# Antibody side chains against an AsnC family regulator

The target was an AsnC family transcriptional regulator from Celeribacter persicus.

Target sequence: MTQSTYIRRLERLRKTGIVKTIREEVDWRALGYAVEVSLRITLDKTEPRAFDEFIASAREVPEVISIGTFLGRVDARLLVIARNMADYQRIYRDKILTLPHMTDIEALMQVATIKDSQSVPL

Starting antibody Fv, numbered sequentially along each chain: VH: DVQLQESGPGLVKPSQSLSLTCTVTGYSITKVFPWNWIRQFPGNKLEWMGYIVDEEVISYNPSLKSRISITRDTSKNQFFLQLNSVTTEDTATYYCAILRGSRDYWGQGTLVTVSA VL: DIVLTQSPTIMSVSPGEKVTLTCSASSSVRTSTLYWYQQKPGSSPKVWIYSTSNLASGVPARFSGSGSGTSYSLTISSMEAEDAASYFCLQLYNGISTFGGGTKLELK

A model of the two together, with the target as the first chain:
Amino acid sequence: MTQSTYIRRLERLRKTGIVKTIREEVDWRALGYAVEVSLRITLDKTEPRAFDEFIASAREVPEVISIGTFLGRVDARLLVIARNMADYQRIYRDKILTLPHMTDIEALMQVATIKDSQSVPL
Amino acid sequence: DVQLQESGPGLVKPSQSLSLTCTVTGYSITKVFPWNWIRQFPGNKLEWMGYIVDEEVISYNPSLKSRISITRDTSKNQFFLQLNSVTTEDTATYYCAILRGSRDYWGQGTLVTVSA
Amino acid sequence: DIVLTQSPTIMSVSPGEKVTLTCSASSSVRTSTLYWYQQKPGSSPKVWIYSTSNLASGVPARFSGSGSGTSYSLTISSMEAEDAASYFCLQLYNGISTFGGGTKLELK
Repeated sequence: MTQSTYIRRLERLRKTGIVKTIREEVDWRALGYAVEVSLRITLDKTEPRAFDEFIASAREVPEVISIGTFLGRVDARLLVIARNMADYQRIYRDKILTLPHMTDIEALMQVATIKDSQSVPL
Repeated sequence: DVQLQESGPGLVKPSQSLSLTCTVTGYSITKVFPWNWIRQFPGNKLEWMGYIVDEEVISYNPSLKSRISITRDTSKNQFFLQLNSVTTEDTATYYCAILRGSRDYWGQGTLVTVSA
Repeated sequence: DIVLTQSPTIMSVSPGEKVTLTCSASSSVRTSTLYWYQQKPGSSPKVWIYSTSNLASGVPARFSGSGSGTSYSLTISSMEAEDAASYFCLQLYNGISTFGGGTKLELK
């Protein structure tokens, strides 16, 4: 397979959403991180320090690899990685539930349990 | 506003089980936060007993682990404490609480006396 | 297995004096999950300081918190009558919360 044919196939996969993040996919699974959870966070609207303190604290959690901020019902999203579900539960209890000023957390754990079948045909 | 209210018997005999209910208003217990039981002994010492987030995430004080159970009923917006095989040393004021670190919500507390 | 020790059990302090309450841990605890509670008679405890040094809403600026590892403190720069209360430290580790034994702060 020529390099240009390979590139065209990757571009088609990216456009369909099948291969979204080849460049952004750090080999977390190869590093032993089998679990990925997206957490949607709503903060205490009555506390003026809520956003800044939440973000500062969330940045210090090593297992939080991405923090997004939003306007609307959801104030922030945390992307959390863990080695397995037991490890995730420990991180959740000790490092997520203790973050300041949260009023709601929604977890998208089904994303973390999808088997990745992204073996690129060579 | 969020309110928590403890209810249950104020007097329990030794060797029986202590059962308490926390009724939550103004907030859903399906929110994934620690819903705690805490007790305060005569002499003012506080002891964290345990929490429930949901049926998969429950934590107990190791000193109570063999005799404690925390459960919830989401349809009634309530969570429960059961402490088995009580002794007079379990006489305390029992609180239910959300411990969020930056802003907590506590019930008023209910005194439970364990006496023959 | 973490034990939090607060000494003395009772402390009497004159108005205007600096107060330092201590909380010692049997092993290192995380600053992000070290808390102080204030409790007055007839009331449930109230979070006073969270994450070692952050004042809860409504707490007077004369209060401060500091510490790391096994040694933590709550400081009142100038004692006032309304500060007379019991103070408890709390830590969270591995899903288990531990309260200190408390210090009752009295006005002399």

All structures and effects described here were predicted by computation, and real binding may differ.

## Contacts around the target's Q89–T98 stretch

The first mutant, heavy-chain P34I with light-chain Y35K/G95W, ranked far lower than the starting design. Originally, P34 in CDR-H1 rested against target L97, Y35 in CDR-L1 grazed target T98, and the backbone of G95 in CDR-L3 hydrogen-bonded to target D94. The mutant could not be placed reliably on the target, so its new contacts were unknown.

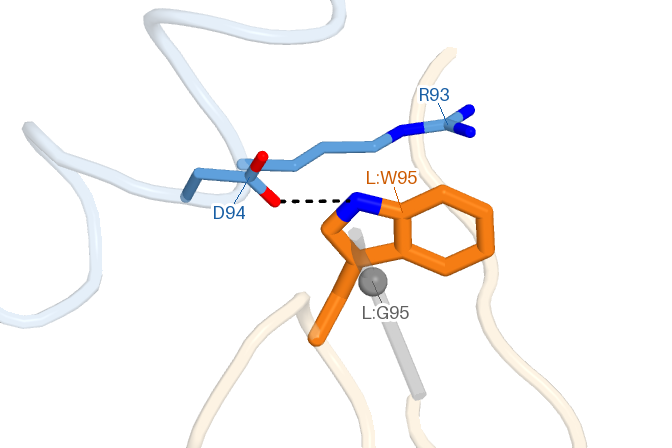
Light-chain G95W near target R93 and D94, with the old side chain gray, the new one orange and target residues blue. The close-ups each come from a single predicted structure, whose polar contacts are dashed; a bond that most other predictions lack is treated as absent in the text.

Heavy-chain V53L/V57L, both in CDR-H2, was predicted to strengthen binding and became the current lead. V53 had only brushed target L97, whereas L53 packed against target Y92. L57 kept valine's contact with target R93. Leucine is one carbon longer than valine, and that reach may have improved the nonpolar fit against this helix.

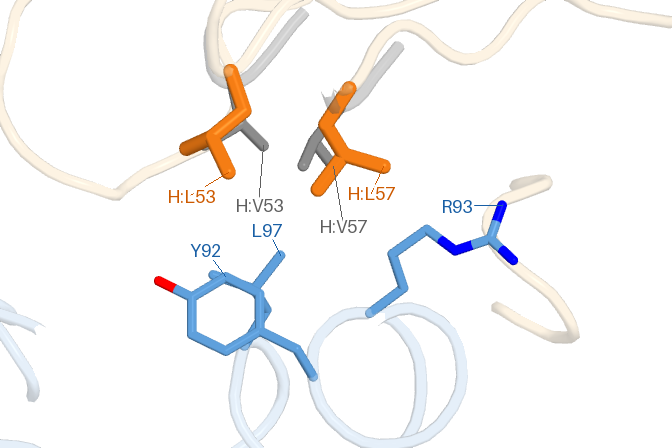
Heavy-chain V53L/V57L with target Y92, R93 and L97.

Combining heavy-chain E56R with light-chain T33D/Y93S ranked far lower than the current lead. R56 and S93 lost their predecessors' faint contacts with target Q89 and D94, respectively. T33 had packed against target T98, but D33 only skimmed T98 and D94. Heavy-chain S102 gained contact with target H101, while light-chain N94 lost its backbone hydrogen bond to target D94. An aspartate placed near another aspartate may have been repelled.

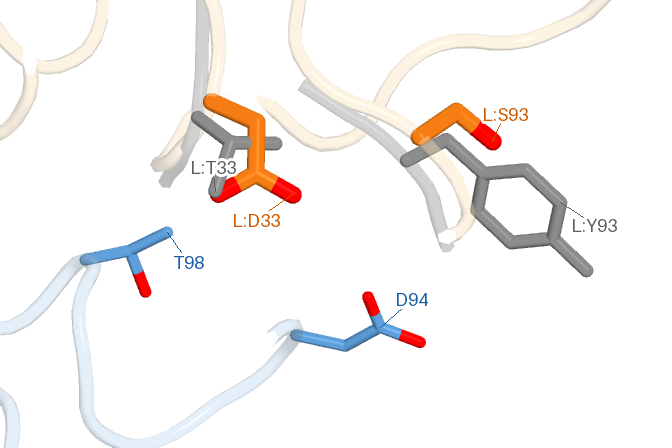
Light-chain T33D/Y93S with target D94 and T98.

## CDR-H1 and the surrounding loops

Heavy-chain V32M/F33K with light-chain N94H was predicted to weaken binding greatly, and yielded no dependable complex. In the current lead, V32 packed against target Y92 and I105, F33 lay along target M102, T103, D104 and I105, and the N94 backbone bonded to target D94. Flexible, charged lysine was probably a poor substitute for a broad aromatic face, although the replacements were not tested separately.

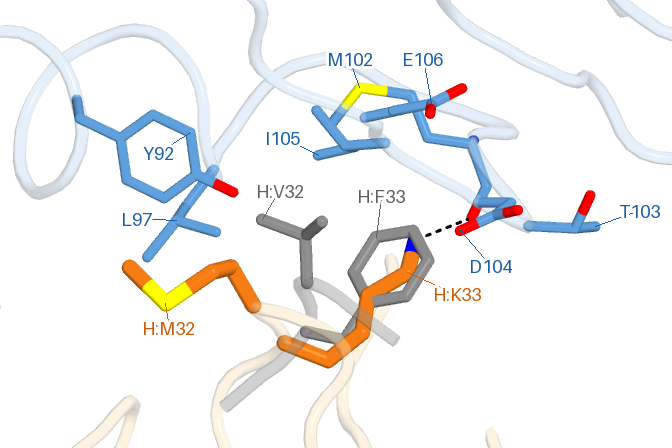
Heavy-chain V32M/F33K with target Y92, L97 and M102 through E106.

The ranking was essentially unchanged by heavy-chain L57G/S102G with light-chain L55V, and the current lead stayed. G57 gave up the packing on target R93, and G102 lost serine's hydrogen bond to target H101. V55 kept the bond to target R49, which ran through the binder's backbone. Heavy-chain R100 gained contact with target T103, so the lost contacts were either dispensable or offset.

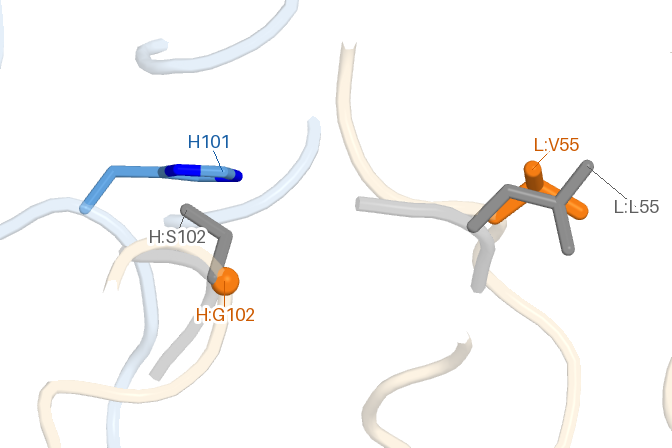
Heavy-chain S102G and light-chain L55V, with target H101.

The mutant carrying heavy-chain L57F and light-chain N54K/L92I ranked higher and took over as the current lead. Where L57 had met only target R93, F57 spread across Q89, Y92 and R93. K54 in CDR-L2 packed against target E53, which asparagine had scarcely reached, and I92 preserved the contact with target T98. Both the wider ring and a positive charge near glutamate could have helped.

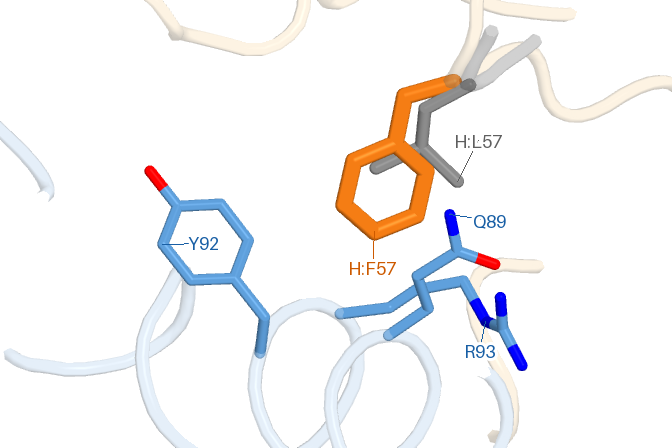
Heavy-chain L57F with target Q89, Y92 and R93.

A steep drop in rank followed heavy-chain F33P/R100H with light-chain G95H. F33 had covered target M102 through I105, R100 in CDR-H3 had hydrogen-bonded to the target M102 backbone, and the G95 backbone had bonded to target D94. No trustworthy binding arrangement emerged. Proline lacks phenylalanine's surface and histidine lacks arginine's reach, so either loss might have mattered.

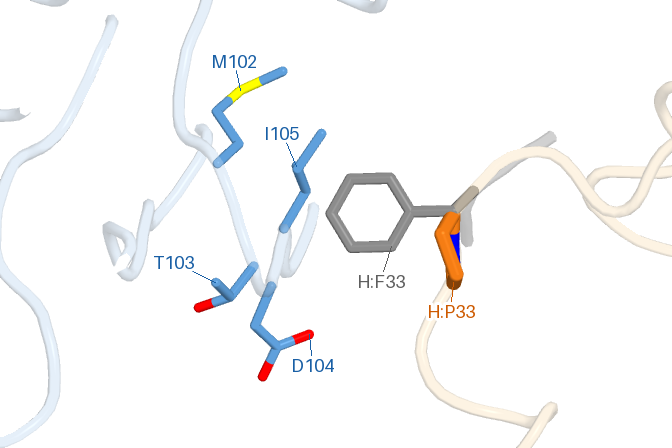
Heavy-chain F33P laid onto the earlier design's pose, with target M102 through I105.

## CDR-H2 and CDR-L3 along the target helix

Heavy-chain V32M/E56G with light-chain G95M was predicted to strengthen binding, and this mutant became the current lead. M32 retained valine's packing and backbone hydrogen bond with target Y92. E56 had hardly touched target Q89, but G56 bonded to it through the backbone. M95 kept the backbone bond to target D94 and added packing on Q89, R90 and R93. Slender, flexible methionine may have fitted along these long side chains better than the rings of tryptophan or histidine, though each came with different companions.

Elsewhere, heavy-chain F33 and S102 gained packing on target L97 and P100, respectively, and light-chain R30 on target K95. Heavy-chain R103 lost its hydrogen bond to target T46, and light-chain Y50 its packing on target E53 and H101. The success of V32M here suggested that it had not by itself sunk the earlier mutant.

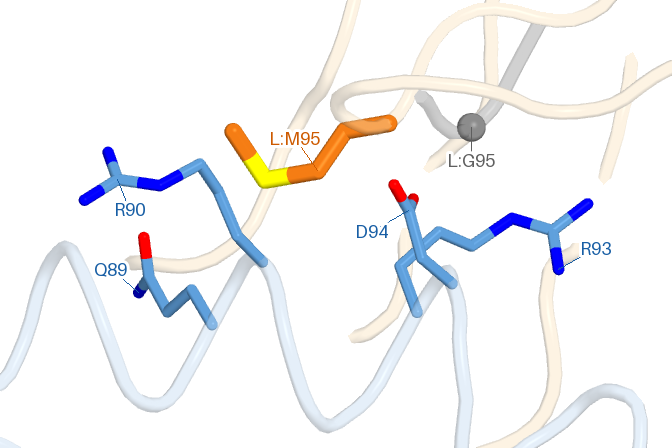
Light-chain G95M with target Q89, R90, R93 and D94.

Heavy-chain L53V/D54N ranked about level with the current lead and was not kept. L53, which by now packed against target L97, lost that contact as valine, and heavy-chain M32 stopped packing on target Y92. Neither D54 nor N54 engaged the target consistently. Leucine at position 53 therefore appeared dispensable in this setting.

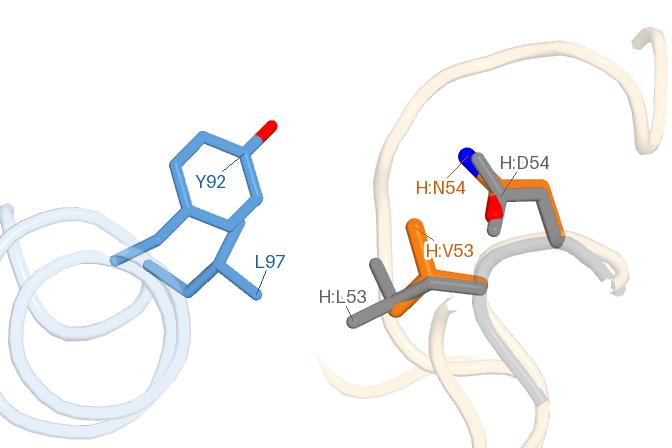
Heavy-chain L53V/D54N with target Y92 and L97.

## Aromatic contacts and the target's D44–E53 and P100–I105 segments

For heavy-chain Y51R with light-chain Y50V/Y93D, the prediction was much weaker binding, with no credible placement on the target. Y51 had packed against target R93. The framework residue Y50 had hydrogen-bonded to target E53 and H101 and rested on P100, while Y93 had grazed target D94. Valine cannot make those side-chain hydrogen bonds, and R51 and D93 may each have faced a like charge.

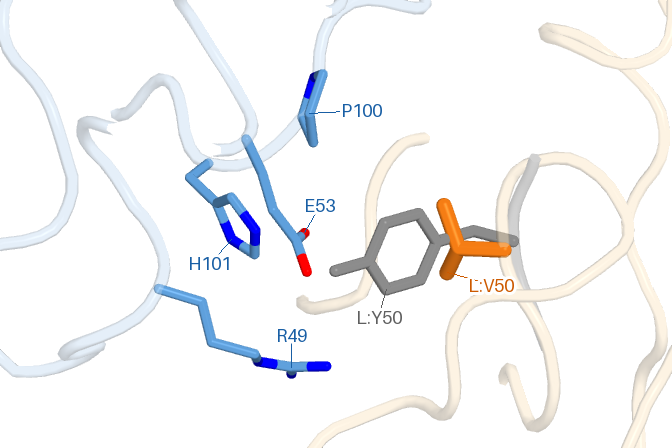
Light-chain Y50V laid onto the earlier design's pose, with target R49, E53, P100 and H101.

Heavy-chain F33V/P34Q with light-chain N94R also ranked far lower, and its position on the target was uncertain. F33 had spanned target L97 and M102 through I105, P34 had packed against target R93 and L97, and N94 had supplied a backbone bond to target D94. A smaller residue at position 33 and a polar one at 34 probably disrupted the nonpolar patch around L97.

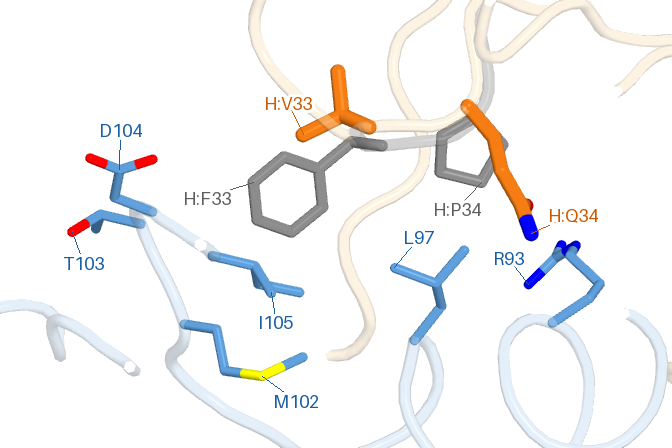
Heavy-chain F33V/P34Q laid onto the earlier design's pose, with target R93, L97 and M102 through I105.

Pairing heavy-chain L53V with light-chain Y93K was predicted to weaken binding sharply. V53 only brushed target L97, and K93, like tyrosine, made little contact with target D94. Heavy-chain F33 lost its packing on target L97, Y51 lost target R93, and the G56 backbone bond moved from target Q89 to R93. New links from heavy-chain R103 to target T46 and light-chain R30 to target D94 did not compensate. Since L53V had been tolerated alongside D54N, suspicion fell on Y93K or the combination. Its own contacts did not explain the drop, but Y93 may have supported the loop's shape.

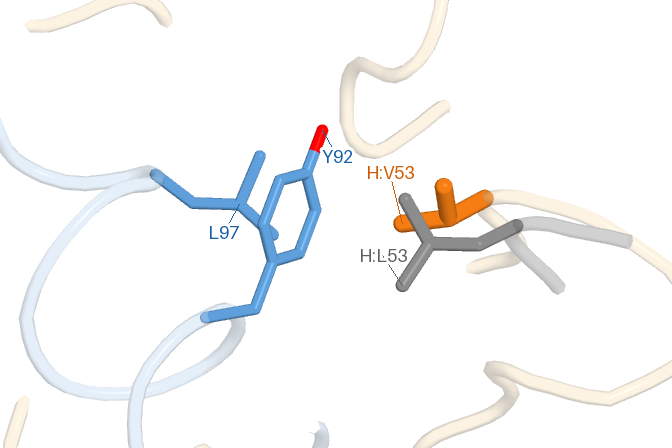
Heavy-chain L53V with target Y92 and L97.

The mutant with heavy-chain F33V/S102F and light-chain N94R ranked far below the current lead. V33 retained only a faint touch on target L97, and R94 lost the backbone bond to target D94. F102 packed against target L99, P100 and H101 but gave up serine's hydrogen bonds to H101. Among other shifts, heavy-chain Y51 and G56 let go of the target helix, while light-chain Y50 regained packing on target E53 and H101. The added ring apparently could not replace the one removed.

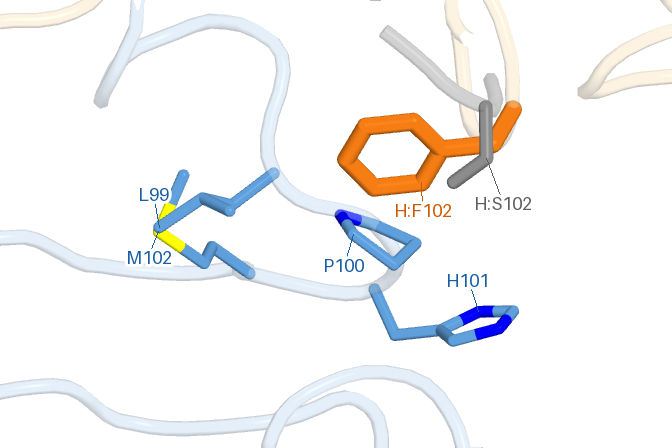
Heavy-chain S102F with target L99, P100, H101 and M102.

Heavy-chain R103K with light-chain Y93K ranked lower. R103 in CDR-H3 had formed a salt bridge with target D44, whereas K103 merely grazed D44 and T46. K93 again stayed at the margin of target D94. Lysine kept the charge but lacked arginine's reach and forked hydrogen-bonding group, a plausible cost, although Y93K could also have accounted for the decline.

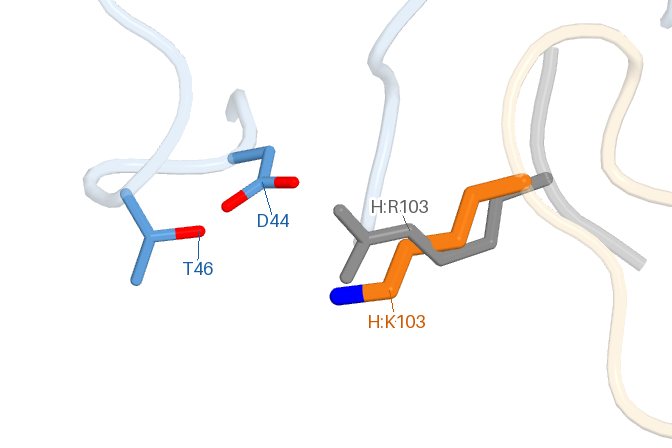
Heavy-chain R103K with target D44 and T46.

## The whole interface

The best design carried heavy-chain V32M/V53L/E56G/V57F and light-chain N54K/L92I/G95M. It ranked far higher than the start, and its interface was predicted with confidence.

Final sequence: VH: DVQLQESGPGLVKPSQSLSLTCTVTGYSITKMFPWNWIRQFPGNKLEWMGYILDEGFISYNPSLKSRISITRDTSKNQFFLQLNSVTTEDTATYYCAILRGSRDYWGQGTLVTVSA VL: DIVLTQSPTIMSVSPGEKVTLTCSASSSVRTSTLYWYQQKPGSSPKVWIYSTSKLASGVPARFSGSGSGTSYSLTISSMEAEDAASYFCLQIYNMISTFGGGTKLELK

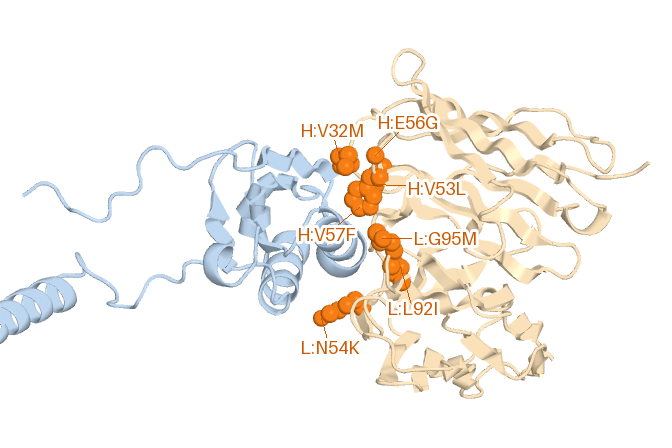
The final complex, with the target pale blue, the binder pale orange and side chains that differ from the start as orange spheres.

The predictions favored an aromatic residue at heavy-chain 33, covering target L97 and M102 through I105, with P34 beside it. Against the target's Q89–R93 helical face, they favored heavy-chain M32, Y51, L53 and F57 and flexible light-chain M95, with heavy-chain G56 offering a backbone bond. Shortening positions 53 or 57 was nevertheless tolerated in some combinations.

Around this packing, the preferred design kept polar partners: light-chain N94 and M95 backbones for target D94, light-chain Y50 for target E53 and H101, and heavy-chain K31 and R103 for target D104 and D44, respectively.

The predictions disfavored every mutant that replaced heavy-chain F33 or P34, or light-chain Y93 or N94, as well as those placing rings at light-chain 95 or like charges near target R93 and D94. Because replacements always came in groups, these preferences remained inferences.